Student: The target is a protein adenylyltransferase from a Terriglobia bacterium: MPESSDPYTYPGTDVLRNVLDIRDAGQLAAFEANATAARLIELDERPLVGQFDVTHLKSIHQHIFQDVYQWAGELRTVNISKGGHLFGVAAFIGPALQEVLRKLSEEHHLRALDARRFATRAGHYMSEINAIHPFRDGNGRTQREFTRELAVQAGFVIDWSRVAREQMTAASMESFKTGDSSEMAALIRLSMR

The starting design is a 63-residue minibinder: MKKRKKRKKRRELVRPFLPIFKTLFKLMIFLYKNGKNPKLFKKFIGIQNDLIKDFKKSLRELE

Modelled complex:
Amino acid sequence: MPESSDPYTYPGTDVLRNVLDIRDAGQLAAFEANATAARLIELDERPLVGQFDVTHLKSIHQHIFQDVYQWAGELRTVNISKGGHLFGVAAFIGPALQEVLRKLSEEHHLRALDARRFATRAGHYMSEINAIHPFRDGNGRTQREFTRELAVQAGFVIDWSRVAREQMTAASMESFKTGDSSEMAALIRLSMR
Amino acid sequence: MKKRKKRKKRRELVRPFLPIFKTLFKLMIFLYKNGKNPKLFKKFIGIQNDLIKDFKKSLRELE
């Protein structure tokens, strides 16, 4: 019997519980990619209206993942880690997000900045949200969409296809391990038109 | 404005694609829940992922 259970996975596995009850990791990954791609195209055409607060971030996750996970849009209730580094403690995710996004609001949601400065500051906030890692899964896509919507409001266009997934993963890991968001900022700058 | 013209061209491509893709997605779910051929389901997912990848490439080329 497992010593502890993760309510998000099927017992004895790392496969996330999902709307279709898919138990094969490869099939779930393929299904998720399919479902979320359509939802991201919807957001590209009609961004969510919001205040770039915790509710807005949760709404983005819900929109992207609503066809895949019953917990879409919900902050995680378990601790998670990557590479031996613990993400934000589950009990404090809400307050931690509120503080990060309050600072973003105090910075006027990065309006009235030139492209280079926008990328630097957006990289900072994207990295701060990533360190919290508020959802059980789907954090990267949610963070990218949040950043893209922030850019639209600020008068910029982000095209995430200009950046390889591997580059995004590496930059996210670097900022998570070191606190240095300069690579994330560089990738945001490369994605801007 | 250049942004408005590019947005219009993008919308004209997305508008017919998205309903068709969503219908295929619903069919895929139906086949998964009621089908007895898991190899067919896996093939459909693969084809649909390739389809959306190609569509996203087409959107980028509107630059």

How does it sit?

Tutor: Two binder helices lie against a mostly helical surface. On helix 1, F25, M28, I29 and Y32 cover the area around target L20 and F31, while R10 and K22 pair with target acids. Helix 2 runs along target Q27 to I41, hydrogen bonding to N34. Every structure and binding verdict here comes from computation, with no experiment behind it.

Student: Binder M28, on helix 1, rests against target F31 and N34. After M28->A, does the binder attach better?

Tutor: No, it is predicted to attach far less well, and no reliable binding arrangement emerges. Alanine probably leaves a hollow where methionine covers the target's aromatic ring.

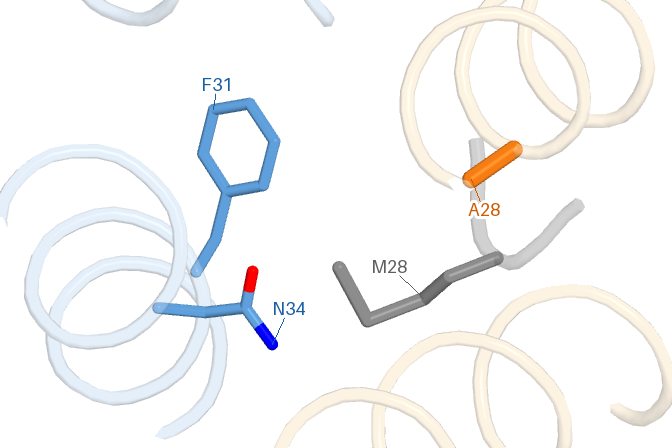
M28->A beside target F31 and N34, with the old side chain gray, the new one orange and target residues blue. Here and below, any dashes link polar atoms that lie close in one sampled model; some don't hold up in repeat predictions, and the text doesn't count them.

Student: The next design combines R11->A and I52->E. R11 grazes target E45, and I52, on helix 2, lies against target A37 and I41. Is it an improvement over the incumbent, our best design so far?

Tutor: No, it is a large predicted step backward, with no trustworthy placement. Burying a charge against nonpolar side chains is a plausible cause, though the mutations are not separated.

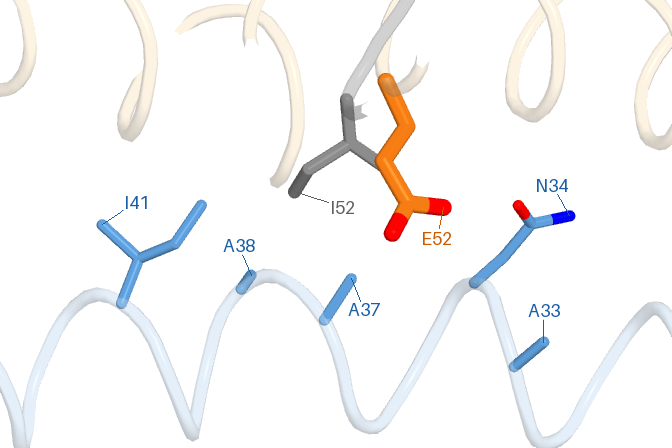
I52->E near target N34, A37, A38 and I41.

Student: Binder Q48 hydrogen bonds to target N34, and the terminal E63 forms a salt bridge with target R193. How do Q48->E and E63->L together alter the interaction?

Tutor: The modelled interaction is greatly diminished, and the binder's position becomes uncertain. One mutation brings a charge into the interface and the other removes a charge pair. This design alone cannot say which matters.

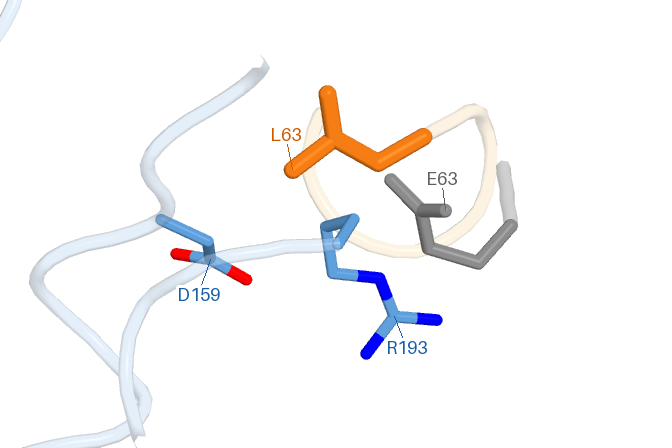
E63->L near target D159 and R193.

Student: Binder I29 touches target L20, and P38, on helix 2, brushes target Q27. True or false: I29->V with P38->V makes a weaker binder.

Tutor: False, it is predicted to be stronger and becomes the incumbent. V29 touches both target L20 and F31, while V38 still only brushes Q27. Binder F41 gains target L20, I22 and F31, although Y32 loses I22. A smaller residue at 29, or a helix freed of proline, may let F41 settle in.

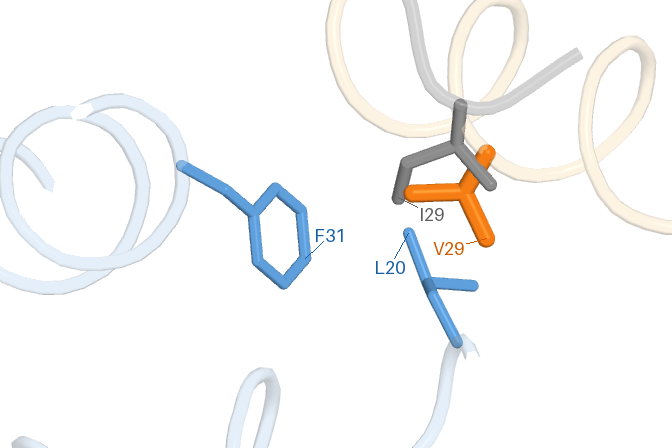
I29->V with target L20 and F31.

Student: Binder F25 lies against target F31, A35 and D67, and K56 skims target I41. Does F25->I with K56->L represent an improvement?

Tutor: No, a large predicted regression, without a dependable bound structure. Isoleucine probably cannot fill the space of the phenyl ring, though K56->L may contribute.

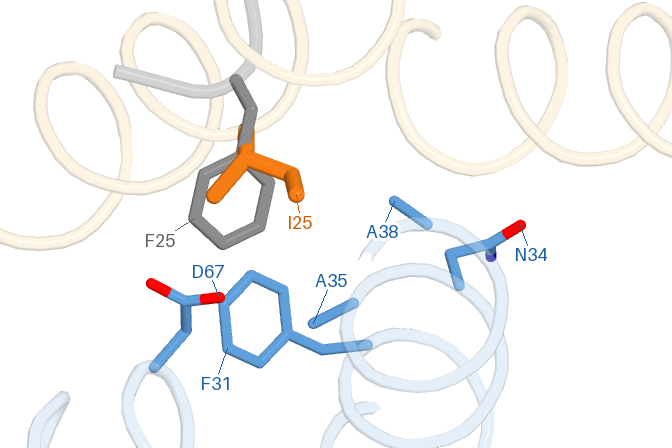
F25->I among target F31, N34, A35 and D67.

Student: Binder V14, on helix 1, touches target I41 and E45. After V14->T, does the binder attach better?

Tutor: Yes, it is expected to attach better, so this is the new incumbent. T14 keeps E45 but leaves I41, and binder I45 gains target N34. Some contacts disappear, including binder R10's salt bridge to target E45 and V29's touch on target F31. A hydroxyl may suit the acidic surroundings better than a methyl, but the contacts do not clearly explain the gain.

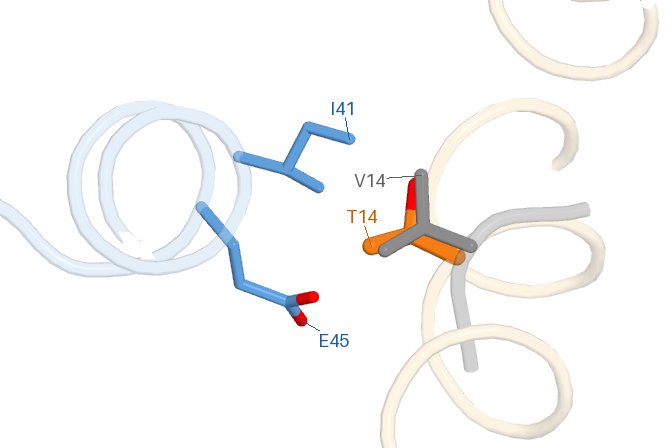
V14->T beside target I41 and E45.

Student: Binder R15 forms a salt bridge with target E45, and Y32 lies on target L20, with I22 in reach again. Is R15->Y with Y32->F an improvement over the incumbent?

Tutor: No, it is predicted to be on par, and the incumbent stays. F32 keeps the same partners, while Y15 only grazes E45, and T14 loses it. Binder F17 gains target I41, and K36 hydrogen bonds to the backbone of target L20. The salt bridge and the hydroxyl at 32 look dispensable, unless gains and losses cancel.

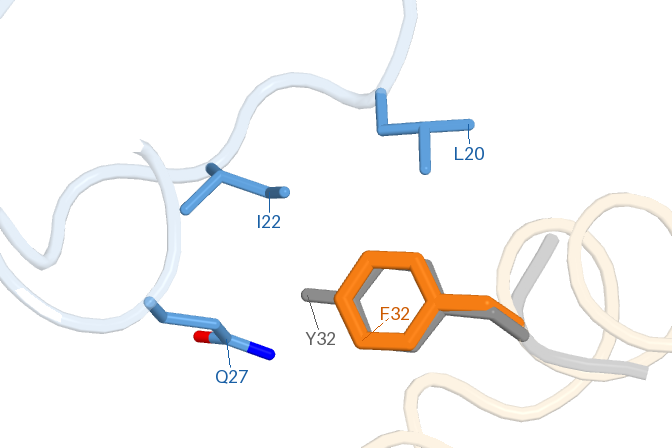
Y32->F near target L20, I22 and Q27.

Student: Binder K5 has no lasting target contact, and F55, on helix 2, sits against target I41. How do K5->E and F55->Y alter the interaction?

Tutor: The computed interaction is diminished. Y55 still meets I41 and binder Q48 lies more closely against target N34, but R10 approaches the similarly charged target R193. The hydroxyl may fit poorly, or reversing the charge at 5 may reduce attraction to the target's acids.

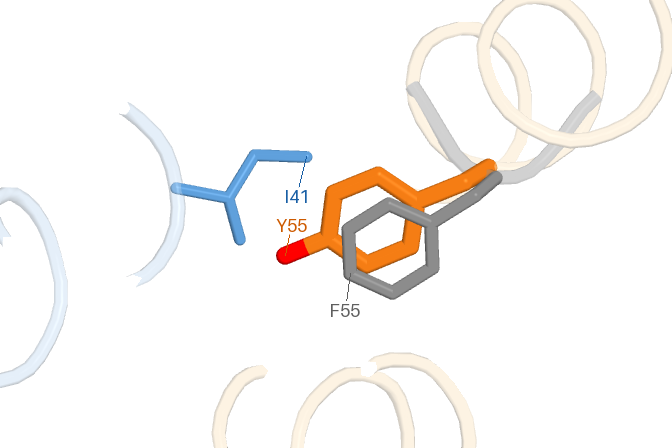
F55->Y beside target I41.

Student: Take binder F25, against target F31, A35 and D67, and F55, against target I41. True or false: F25->T with F55->R makes a weaker binder.

Tutor: True, it is predicted to be much weaker, with no credible placement. Both rings give way to polar side chains, probably stripping nonpolar cover from separate patches. Neither loss can be blamed alone.

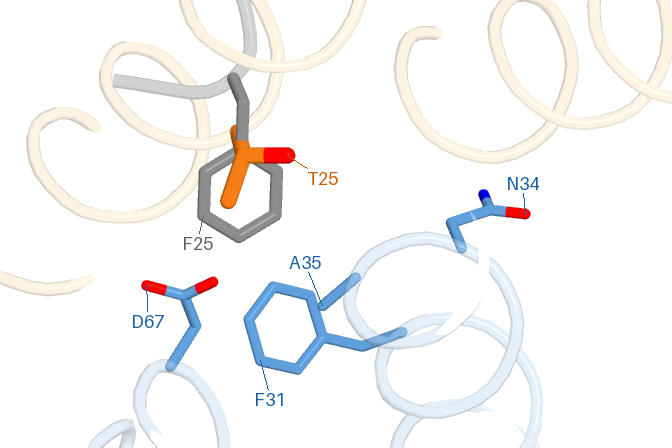
F25->T among target F31, N34, A35 and D67.

Student: Binder Y32 meets the target loop at L20 and I22. Does Y32->I represent an improvement?

Tutor: No, a large predicted regression, leaving the complex poorly defined. Since the design with phenylalanine here holds up, the position seems to need an aromatic ring's reach and flat face. Being hydrophobic is apparently not enough.

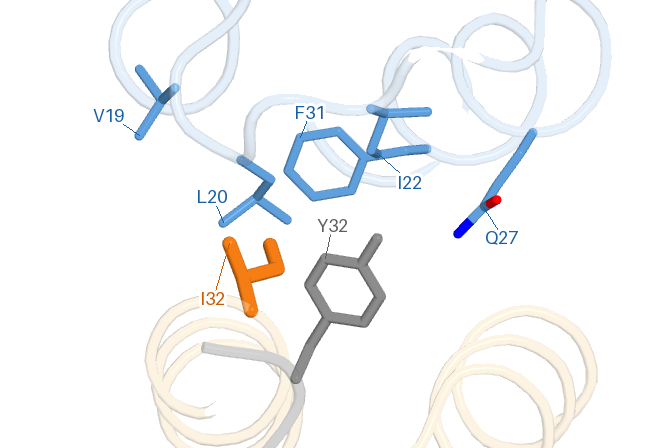
Y32->I laid onto the earlier design's pose, near target L20, I22 and F31.

Student: Binder M28 touches target F31, and F41 nestles among target L20, I22, Q27 and F31. After M28->N and F41->Y, does the binder attach better?

Tutor: No, it is expected to attach far less well, and no convincing arrangement is found. Both mutations add polar groups to a largely hydrophobic cluster. Asparagine, like alanine, may be too short at 28, so the effect of tyrosine remains unknown.

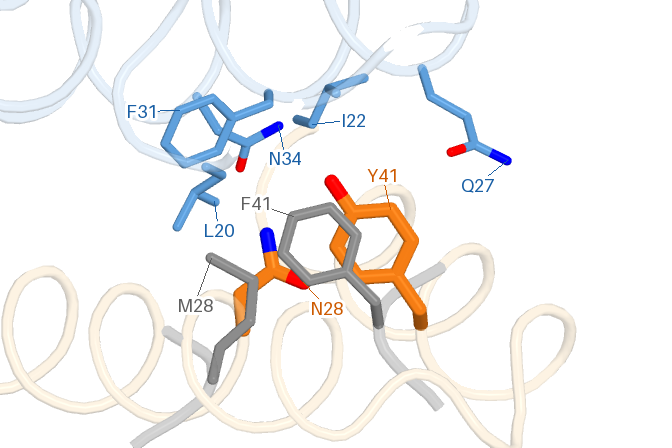
F41->Y and M28->N around target L20, I22, Q27, F31 and N34.

Student: Binder E63 pairs with target R193 but also lies near the acidic target D159. Is E63->L alone an improvement over the incumbent?

Tutor: No, it is on par in the predictions, and is not kept. L63 lies against R193, so losing attraction and repulsion together may even out. This points to Q48->E as the trouble in the earlier pair, although the incumbent has changed since.

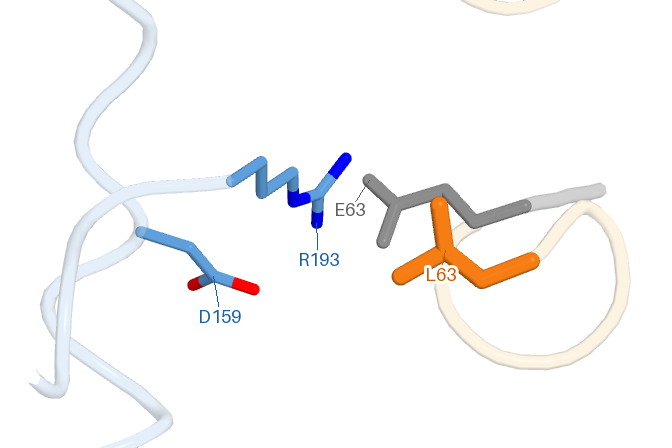
E63->L beside target D159 and R193.

Student: Binder L18, on helix 1, rests on target I41 and E42. How does L18->W alter the interaction?

Tutor: The modelled interaction is diminished. W18 keeps both partners and adds target A38, while binder K56 gains target I41. Despite the extra contact, the bulky ring may disturb how the helices sit.

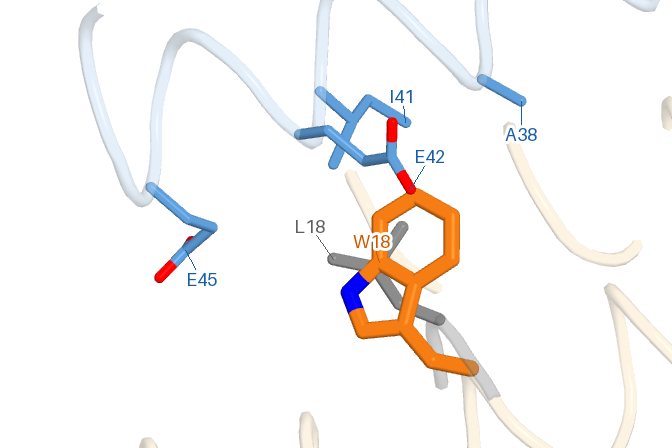
L18->W near target A38, I41, E42 and E45.

Student: Binder Q48 and N49, on helix 2, both hydrogen bond to target N34. True or false: Q48->L with N49->T makes a weaker binder.

Tutor: False, it is predicted to be stronger and becomes the incumbent. L48 only brushes N34, but T49 hydrogen bonds to it, including through the backbone. Binder F21 and I52 gain N34 as I45 loses it, and R10 nears target R193. The pair may seat N34 more snugly. The bond from Q48 looks expendable, so glutamate's earlier cost more likely reflects its charge.

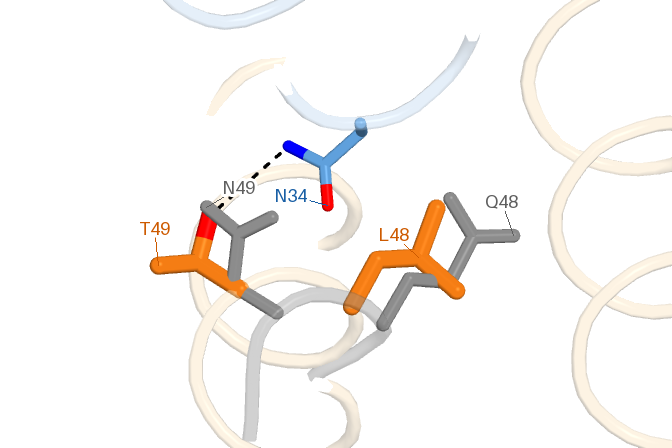
N49->T and Q48->L around target N34.

Student: Binder L18 still rests on target I41 and E42. Does L18->F represent an improvement?

Tutor: No, a predicted regression. F18 keeps both partners. Binder R10 moves from target R193 to pair with E45, and K56 gains target I41, but F21 loses target N34 and F41 loses target Q27. As with tryptophan, a ring here may shift the binder out of its best fit.

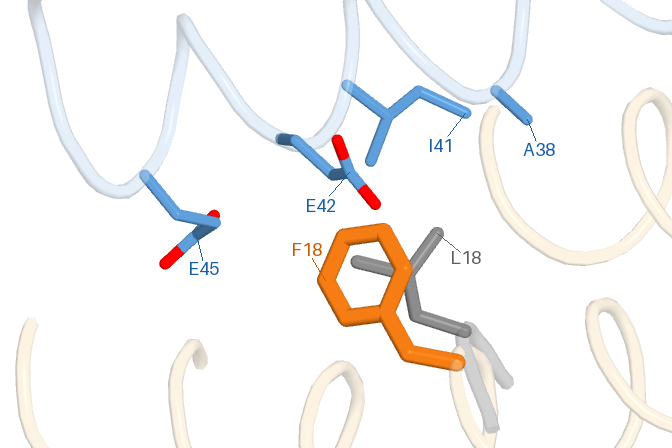
L18->F near target A38, I41, E42 and E45.

Student: Which design is best overall?

Tutor: The one carrying V14->T, I29->V, P38->V, Q48->L and N49->T: MKKRKKRKKRRELTRPFLPIFKTLFKLMVFLYKNGKNVKLFKKFIGILTDLIKDFKKSLRELE

It is predicted to bind far better than the start, with a confidently modelled interface.

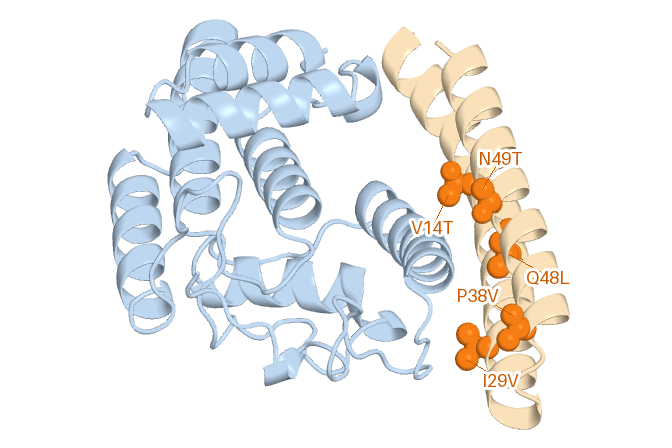
The final complex, with the target pale blue, the binder pale orange and side chains that differ from the start as orange spheres.

Student: What does this target want from a binder?

Tutor: The predictions favor close hydrophobic cover of target L20, I22 and F31. On the binder, that means methionine's length at 28 and an aromatic ring at 32, supported by F25 and F41, whose roles are tested only in paired mutations. Valine at 29 and 38 is favored as a pair.

Around target N34, they favor binder T49 for hydrogen bonding, together with an uncharged L48. Along target A37 and I41, they favor keeping binder L18, I52 and F55 nonpolar. At the acidic edge, binder T14 suits target E45, while R10 and K22 pair with target D44 and E42.

They disfavor shrinking binder 28, losing the ring at 32 and putting a ring at 18. Less certainly, they disfavor small residues at 25 and acids at 48 or 52. The salt bridges from binder 15 and 63 appear optional, and extra contacts help only if the rest of the interface still fits.